Client: The target is a DUF2007 domain-containing protein from an Acidobacteriota bacterium.

Target sequence: MVNPEMTPILKTNDQGLLAVIESVLKGAEIPYFIRGAEAASLMPVNATIVVPAQFADAAKALLKETQEVHKSAES

Starting antibody Fv, with heavy (HC) and light (LC) chains each numbered sequentially: VH: QVQLKQSGPGLVQPSQSLSITCTVSGFSLTSYEVHWVRQSPGKGLEWLGVIDNSANTGYNTPFTSRLSINKDNSKSQVFFKMNSLQSNDTAIYYCARAEDEVDIALDYWGQGTLVTVSA VL: DILLTQSPVILSVSPGERVSFSCRASQSIMNLLHWYQQRTNGSPRLLIKYASQLASGIPSRFSGSGSGTDFTLSINSVESEDIADYYCQQTVKYPDTFGAGTKLELK

The two are predicted to dock like this:
């Protein structure tokens, strides 16, 4: 059995940002997994977004833009 | 250089509380999360909980009613408190860090604190 | 909780031999598996992260492989300083869990 090599790209406990990130990654058709999402209501600690290594650079660039837009919207 | 130094060993009577202070240097508690893991002959390495860079906490289910983790960023200290200790809580307790930005793995560990719960 | 089964319990080898440690997960953990070394009276030391990435300062004789449920740590030429216990840890789901360890000893 071969599973994709997953690479962590971001940690955040900002639930608004997490929701936007999921939408952005789905829209870009980048596969992802969020460690800690299943326990968020019981463990409000940082979630970690991981993606397959082949998408890591594209995902990081996309999320950097997403974070900048999210930060500006909150100002 | 990165260090996590734990307060010294403890002898605890049954039903009493355990307090351990983990003093960190070489990094900021505002940029890293700190996990607690214990090691016992019966259960080996067991994850207990975490406090993240924003002081949010998460605890392993068996400990949620009796474990409290806090920190003071300005003193570079993390405080571990566990109530109602019994003999099966005898273990070496460790604090360990994970990078808040990206990594999940525990790259630096404290020296451990041997806690013995007397019969 | 995700169970990690390490085998064998003890490995006895001579210096210079190649050795491999097995860790098997009760369900897929992707590559979110990490390896630690613990020498007698020491704290755990991170060796390998994400199944195959060598941690900072770790000698290149250590390597890791695997994904999904079946993982291997290897030392290509054992040295006396490698005598220790070795543990795997999964971080795909809270609570994080560890294997029971494999002891490496000299013949």
């Amino acid at each position: 059995m071969v599973n994709p090599e997953m690479t962590p790209i971001l940690k955040t406990n900002d639930q608004g940002l997490l929701a936007v990130i999921e939408s952005v990654l789905k829209g870009a058709e980048i596969p992802y997994f969020i460690r800690g999402a299943e326990a968020a209501s019981l463990m409000p600690v940082n979630a970690t977004i991981v993606v397959p290594a082949q998408f890591a650079d594209a995902a990081k660039a996309l999320l950097k833009e997403t974070q900048e837009v999210h930060k500006s919207a909150e100002s | 250089q990165v260090q996590l130094k734990q307060s010294g060993p403890g002898l605890v009577q049954p039903s009493q509380s355990l307090s351990i202070t983990c003093t960190v240097s070489g990094f900021s508690l505002t940029s890293y999360e700190v996990h607690w893991v214990r090691q016992s002959p019966g259960k080996g390495l067991e994850w207990l909980g975490v406090i993240d860079n924003s002081a949010n906490t998460g605890y392993n289910t068996p400990f949620t009613s009796r474990l409290s983790i806090n920190k003071d960023n300005s003193k570079s200290q993390v405080f571990f408190k566990m109530n109602s200790l019994q003999s099966n809580d005898t273990a070496i307790y460790y604090c360990a860090r994970a990078e808040d930005e990206v990594d999940i793995a525990l790259d630096y560990w404290g020296q451990g604190t041997l806690v013995t719960v007397s019969a | 909780d995700i169970l990690l089964t390490q085998s064998p319990v003890i490995l006895s080898v001579s210096p210079g031999e190649r050795v491999s440690f097995s860790c098997r997960a009760s369900q897929s953990i992707m590559n979110l598996l990490h390896w630690y070394q613990q020498r007698t009276n020491g704290s755990p030391r991170l060796l390998i992260k994400y199944a195959s990435q060598l941690a900072s300062g770790i000698p290149s004789r250590f390597s890791g492989s695997g994904s999904g449920t079946d993982f291997t740590l290897s030392i290509n030429s054992v040295e006396s300083e490698d005598i220790a216990d070795y543990y795997c840890q999964q971080t795909v789901k809270y609570p994080d869990t560890f294997g029971a360890g494999t002891k490496l000893e000299l013949k």

Consultant: Every structure and outcome here is a computed prediction, and none is an experimental measurement.

Client: The first variant pairs HC p.Glu101Leu with HC p.Asp103Val, both in CDR-H3. What happens?

Consultant: HC Glu101 grazes target Lys11, and HC Asp103 hydrogen-bonds to it through the backbone. The swaps give a predicted loss against the starting design, which remains the baseline. The variant cannot be placed reliably on the target. Removing acidic groups near a lysine may hurt, but neither swap can be singled out.

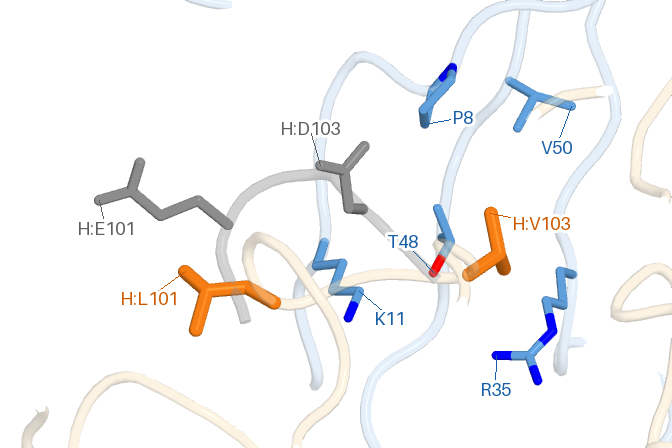
HC p.Glu101Leu and p.Asp103Val are laid onto the earlier pose near target Pro8, Lys11 and Arg35, with old side chains gray, new ones orange and target residues blue. Only one of the repeated predictions is pictured each time, with dashes for its possible hydrogen bonds; the discussion ignores those that don't recur across predictions.

Client: What about HC p.Glu33Asp with LC p.Lys93Gln?

Consultant: HC Glu33, in CDR-H1, forms a salt bridge with target Lys11, while LC Lys93, in CDR-L3, brushes target Glu38. The predicted effect is positive, so this becomes the baseline. Asp33 keeps the bridge and adds a hydrogen bond to target Asn46; Gln93 stays peripheral. Elsewhere, HC Val102 meets target Leu10, and the backbones of HC Asp100 and LC Tyr94 bond to target Lys11 and Glu38, respectively. The shorter acid may fit better, though this pair alone cannot assign credit.

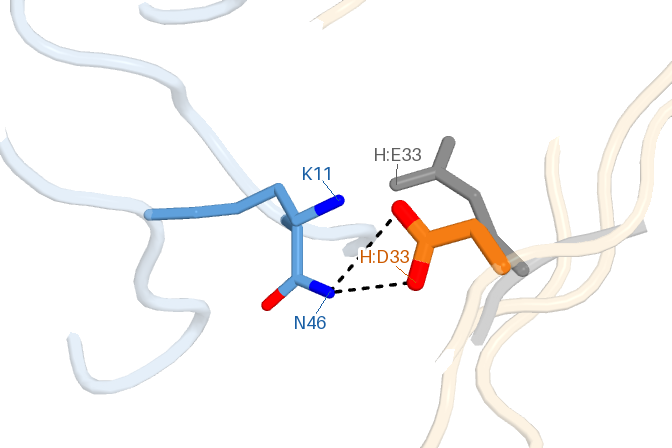
HC p.Glu33Asp is shown with target Lys11 and Asn46.

Client: How does HC p.Glu101Pro fare?

Consultant: HC Glu101 has only glancing contact with target Lys11, and replacing it brings a predicted loss. Proline is just as marginal there, but HC Trp47 loses target Met43 and LC Tyr94 loses its bond to target Glu38. Proline's rigid ring may reshape CDR-H3 and shift the fit.

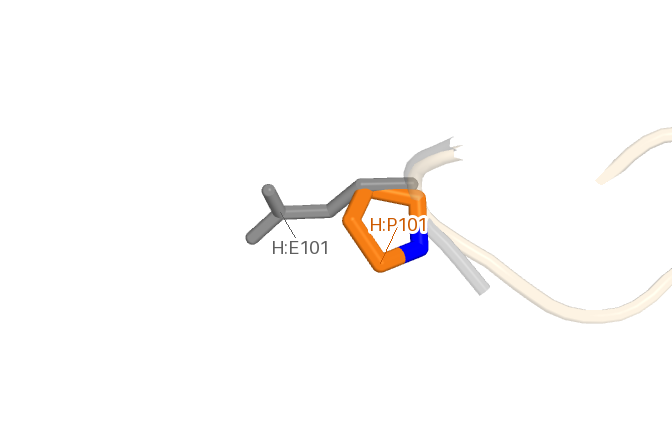
HC p.Glu101Pro is shown, with no target residue near enough to draw.

Client: And LC p.Tyr94Arg, in CDR-L3?

Consultant: LC Tyr94 hydrogen-bonds to target Arg35, lies against Arg35, Gly36, Met43 and Val45, and bonds to Glu38 through its backbone. Here the predicted effect is negative. The arginine reaches the backbone of target Asn46 and still touches Arg35, but gives up the rest. Like charges side by side, plus the lost aromatic cover over a hydrophobic patch, probably explain it.

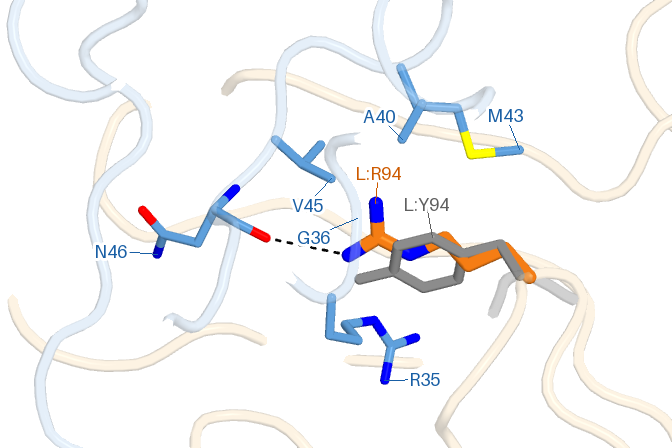
LC p.Tyr94Arg is shown among target Arg35, Gly36, Met43, Val45 and Asn46.

Client: Suppose HC p.Asp33Glu restores the original residue, with LC Gln93 left in place.

Consultant: HC Asp33 engages target Lys11 and Asn46. Lengthening it produces a predicted loss. Glutamate makes the same salt bridge and hydrogen bond, yet HC Val102 leaves target Pro8, and the backbone bonds from HC Asp100 and LC Tyr94 disappear. This isolates a preference for aspartate, perhaps because its shorter reach lets neighboring loops settle against the target.

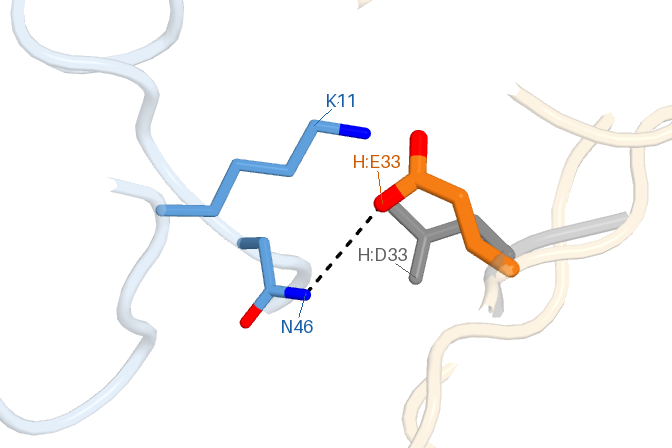
HC p.Asp33Glu is shown beside target Lys11 and Asn46.

Client: What does HC p.Thr57Pro do in CDR-H2?

Consultant: HC Thr57 skims target Met43, Pro44 and Val45. The predicted loss is large. Proline still skims the latter pair, but HC Asp33 loses its bond to target Asn46, HC Asp52 its bond to Asn13, and HC Trp47 its contact with Met43. The position seems to matter for loop shape, which proline could distort.

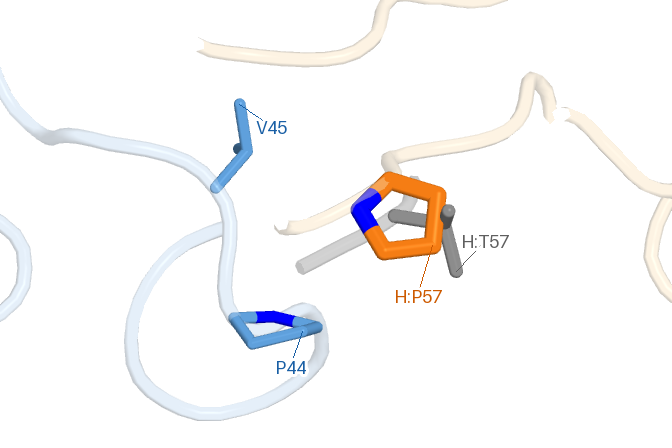
HC p.Thr57Pro is shown next to target Pro44 and Val45.

Client: Now take HC p.Asp33Glu together with HC p.Gly58Leu.

Consultant: HC Asp33 holds target Lys11 and Asn46, and HC Gly58 sits at the fringe of target Met43 and Val45. The predicted effect is strongly negative. Glu33 retains both partners and Leu58 touches target Ala39, but HC Trp47, Val50 and Asp52 lose their contacts with the Met43 and Val45 patch. Since Glu33 alone costs less, leucine probably adds harm by wedging the surfaces apart.

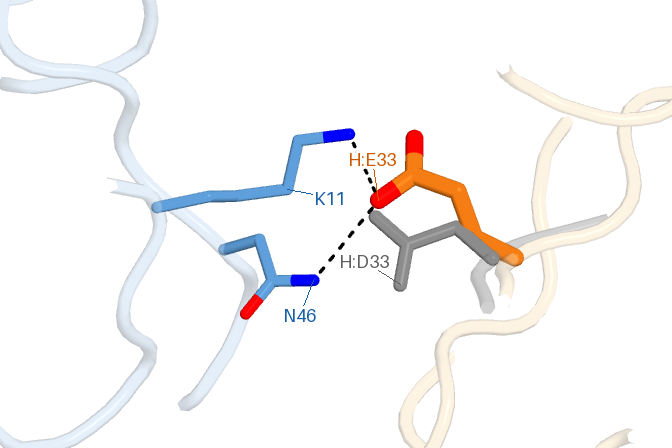
HC p.Asp33Glu is shown with target Lys11 and Asn46.

Client: What comes of HC p.Asp103Leu?

Consultant: In this baseline, HC Asp103 only brushes target Pro8 and Lys11. A large predicted loss follows. Leucine settles against Pro8, and new hydrogen bonds join HC Asp52 to target Asn46 and LC Gln53 to target Glu5. However, HC Asp33, Trp47 and Asp52 lose their links to target Asn46, Met43 and Asn13, respectively. A hydrophobic contact here may pull the binder out of register.

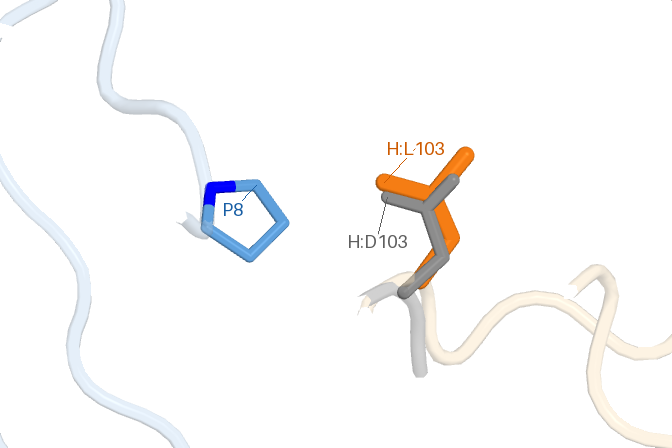
HC p.Asp103Leu is shown beside target Pro8.

Client: How about LC p.Asp96Trp, in CDR-L3?

Consultant: LC Asp96 forms a salt bridge with target Arg35. With tryptophan, the predicted effect is sharply negative, and no dependable binding arrangement emerges. The swap removes the arginine's charge partner and probably crowds the site as well.

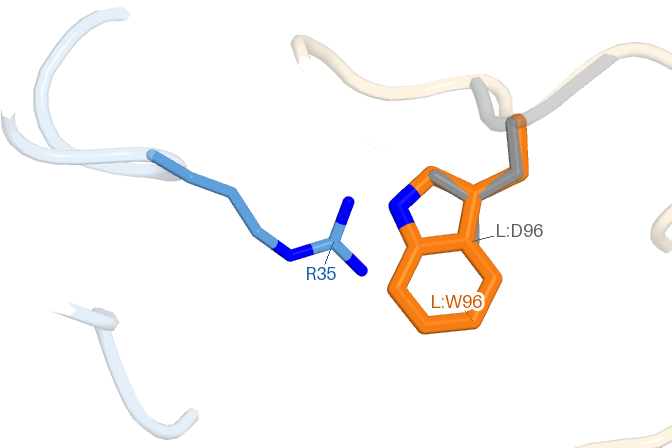
LC p.Asp96Trp is laid onto the earlier pose beside target Arg35.

Client: And HC p.Glu99Gly, near the start of CDR-H3?

Consultant: HC Glu99 has no consistent contact with the target. This is a predicted gain, and the variant becomes the baseline. Glycine just grazes target Lys11, while HC Asp100 loses its backbone bond to that lysine. The contacts don't explain the gain; extra flexibility or less crowding of negative charge in the loop might.

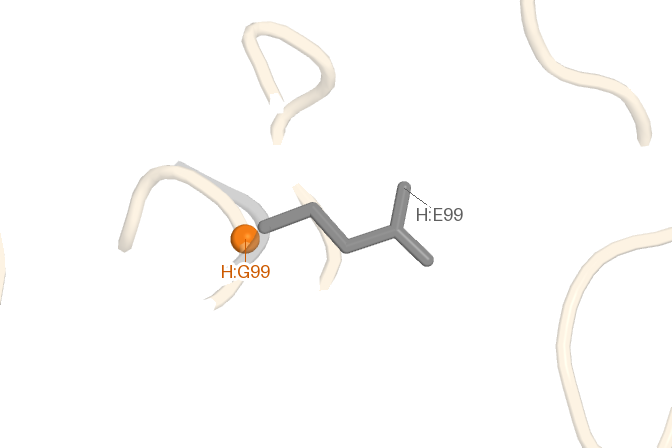
HC p.Glu99Gly is shown, with no target residue within drawing range.

Client: What is the effect of HC p.Asp107Leu, at the other end of that loop?

Consultant: HC Asp107 also lacks a lasting target contact. The predicted effect is positive, and the swap is carried into the baseline. Leucine makes no steady contact either, so any benefit is presumably indirect, perhaps through how the base of CDR-H3 is supported.

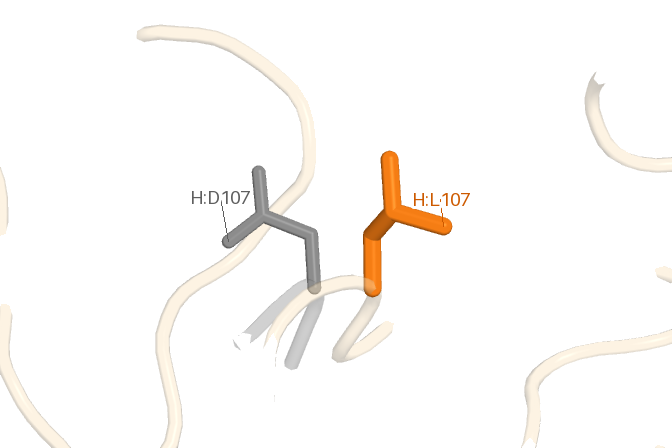
HC p.Asp107Leu is shown, with no target residue close enough to include.

Client: Where does LC p.Asp96Asn lead?

Consultant: LC Asp96 is the salt-bridge partner of target Arg35, and the swap causes a large predicted loss. Asparagine still hydrogen-bonds to Arg35, but the bridge is gone and HC Val102 loses target Ile9. Because asparagine is nearly the same size as aspartate, this points to the charge itself, which tryptophan also lacks.

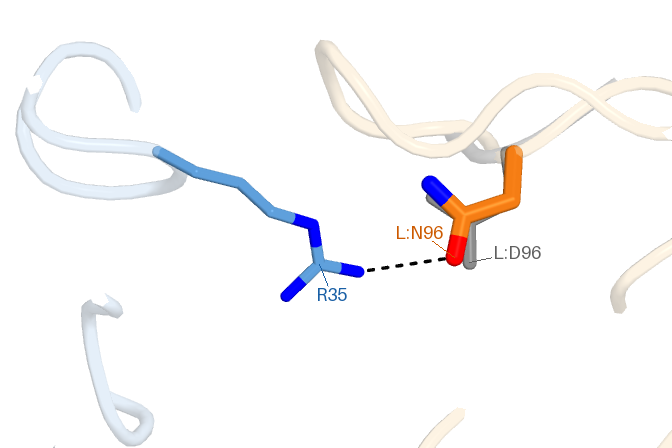
LC p.Asp96Asn is shown with target Arg35.

Client: Consider LC p.Leu32Phe with LC p.Thr91Ser.

Consultant: LC Leu32, in CDR-L1, rests against target Phe33, and LC Thr91, in CDR-L3, bonds to target Arg35 through its backbone. Together they yield a predicted loss. Serine preserves that bond, while the phenylalanine contacts target Met6 and Val50 instead of Phe33. The larger ring may fit less well, or threonine's methyl group may support its loop; the pair leaves that open.

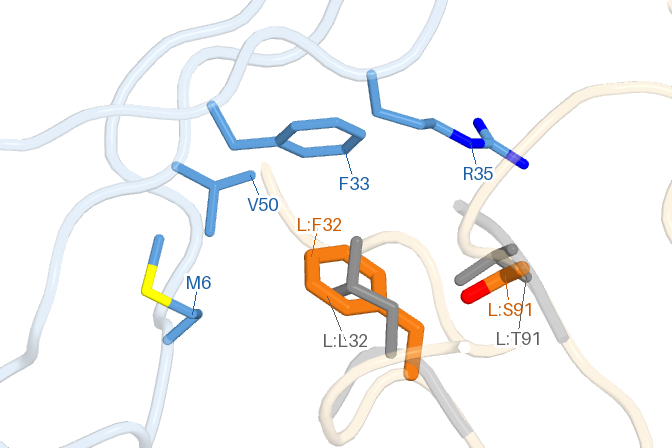
LC p.Leu32Phe and p.Thr91Ser are shown with target Met6, Phe33, Arg35 and Val50.

Client: What about HC p.Asp33Val with HC p.Ser54Gly?

Consultant: HC Asp33 bridges to target Lys11 and both touches and hydrogen-bonds to Asn46; HC Ser54, in CDR-H2, bonds to target Asn13. The result is a large predicted loss. Valine only brushes Asn46, and glycine has no stable contact. HC Asn56, HC Glu101 and LC Leu32 also lose links to target Pro44, Lys11 and Phe33, respectively. Stripping out polar anchors is the likely cause, though each swap's share is unknown.

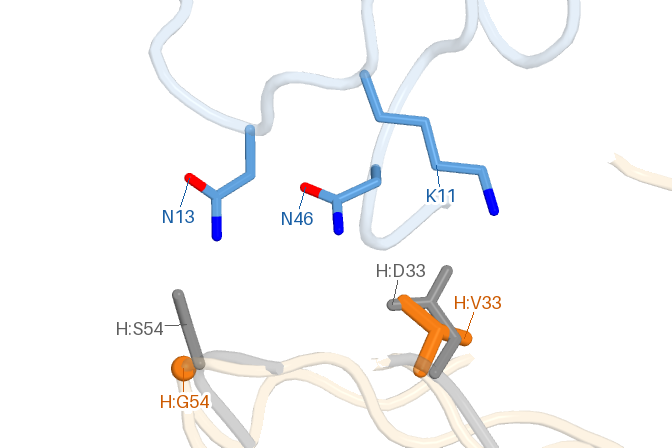
HC p.Asp33Val and p.Ser54Gly are shown with target Lys11, Asn13 and Asn46.

Client: And HC p.Glu101Trp with LC p.Val92Gln?

Consultant: HC Glu101 now bonds to target Lys11 through its backbone, and LC Val92 lies against target Phe33. The predicted effect is about neutral, so the baseline stands. Tryptophan keeps that bond, adds a bond to Lys11's backbone and leans on Lys11 and Asn46, while glutamine still meets Phe33. Both sites may be tolerant, or the swaps may offset each other.

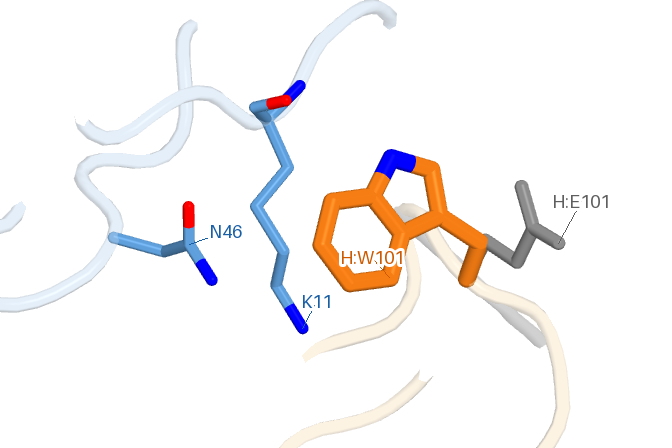
HC p.Glu101Trp is shown with target Lys11 and Asn46.

Client: How does HC p.Asp52Met turn out, in CDR-H2?

Consultant: HC Asp52 hydrogen-bonds to target Asn13 and the backbone of Asn46, and nestles against Val45 and Asn46. The predicted effect is strongly negative. Methionine touches target Pro44, Val45 and Asn46 but makes none of those bonds. HC Val50 and Asn56 lose Val45, and Asn56 loses its bond to Pro44's backbone. A short polar side chain appears to organize this loop in a way methionine cannot.

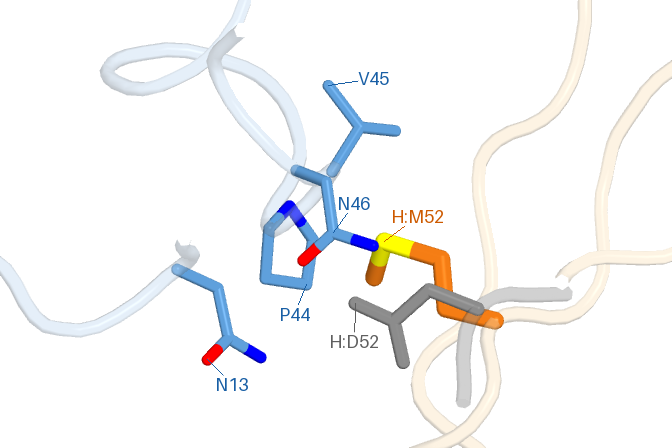
HC p.Asp52Met is shown among target Asn13, Pro44, Val45 and Asn46.

Client: Which design comes out best overall?

Consultant: The one carrying HC p.Glu33Asp, p.Glu99Gly and p.Asp107Leu with LC p.Lys93Gln. It shows a large predicted gain over the start, and its interface is modelled with confidence.

Its sequence is: VH: QVQLKQSGPGLVQPSQSLSITCTVSGFSLTSYDVHWVRQSPGKGLEWLGVIDNSANTGYNTPFTSRLSINKDNSKSQVFFKMNSLQSNDTAIYYCARAGDEVDIALLYWGQGTLVTVSA VL: DILLTQSPVILSVSPGERVSFSCRASQSIMNLLHWYQQRTNGSPRLLIKYASQLASGIPSRFSGSGSGTDFTLSINSVESEDIADYYCQQTVQYPDTFGAGTKLELK

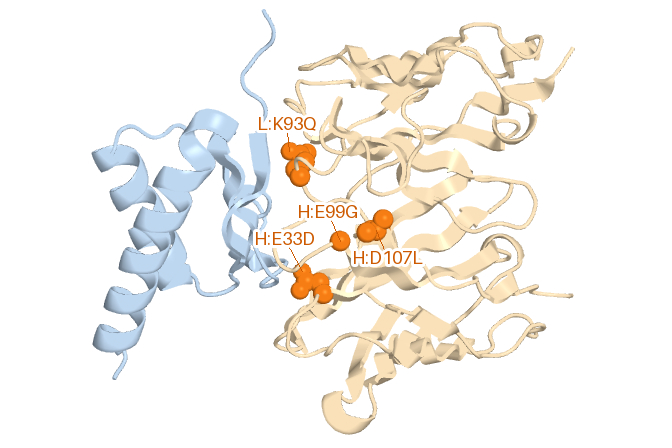
The whole final complex is shown with the target pale blue, the binder pale orange and side chains that differ from the start as orange spheres.

Client: So what does this target want from a binder?

Consultant: The predictions favor short acids facing its basic strand residues: aspartate at HC 33 for target Lys11, and at LC 96 for target Arg35. They favor small polar side chains around target Asn13 and Asn46, especially HC Asp52, accompanied by HC Asn53 and Ser54. LC Tyr94, HC Trp47 and HC Val50 cover the target's Met43 and Val45 patch, while hydrophobic LC Met30 and Leu32 meet target Phe33, and HC Val102 lies along target Pro8 to Leu10. At the base of CDR-H3, glycine at HC 99 and leucine at HC 107 are preferred to the original acids.

They disfavor positive charge beside target Arg35, neutralizing LC Asp96, proline at HC 57 or 101, hydrophobic replacements at HC 52 or 103, and probably bulk at HC 58. New contacts do not make up for disturbing the established ones.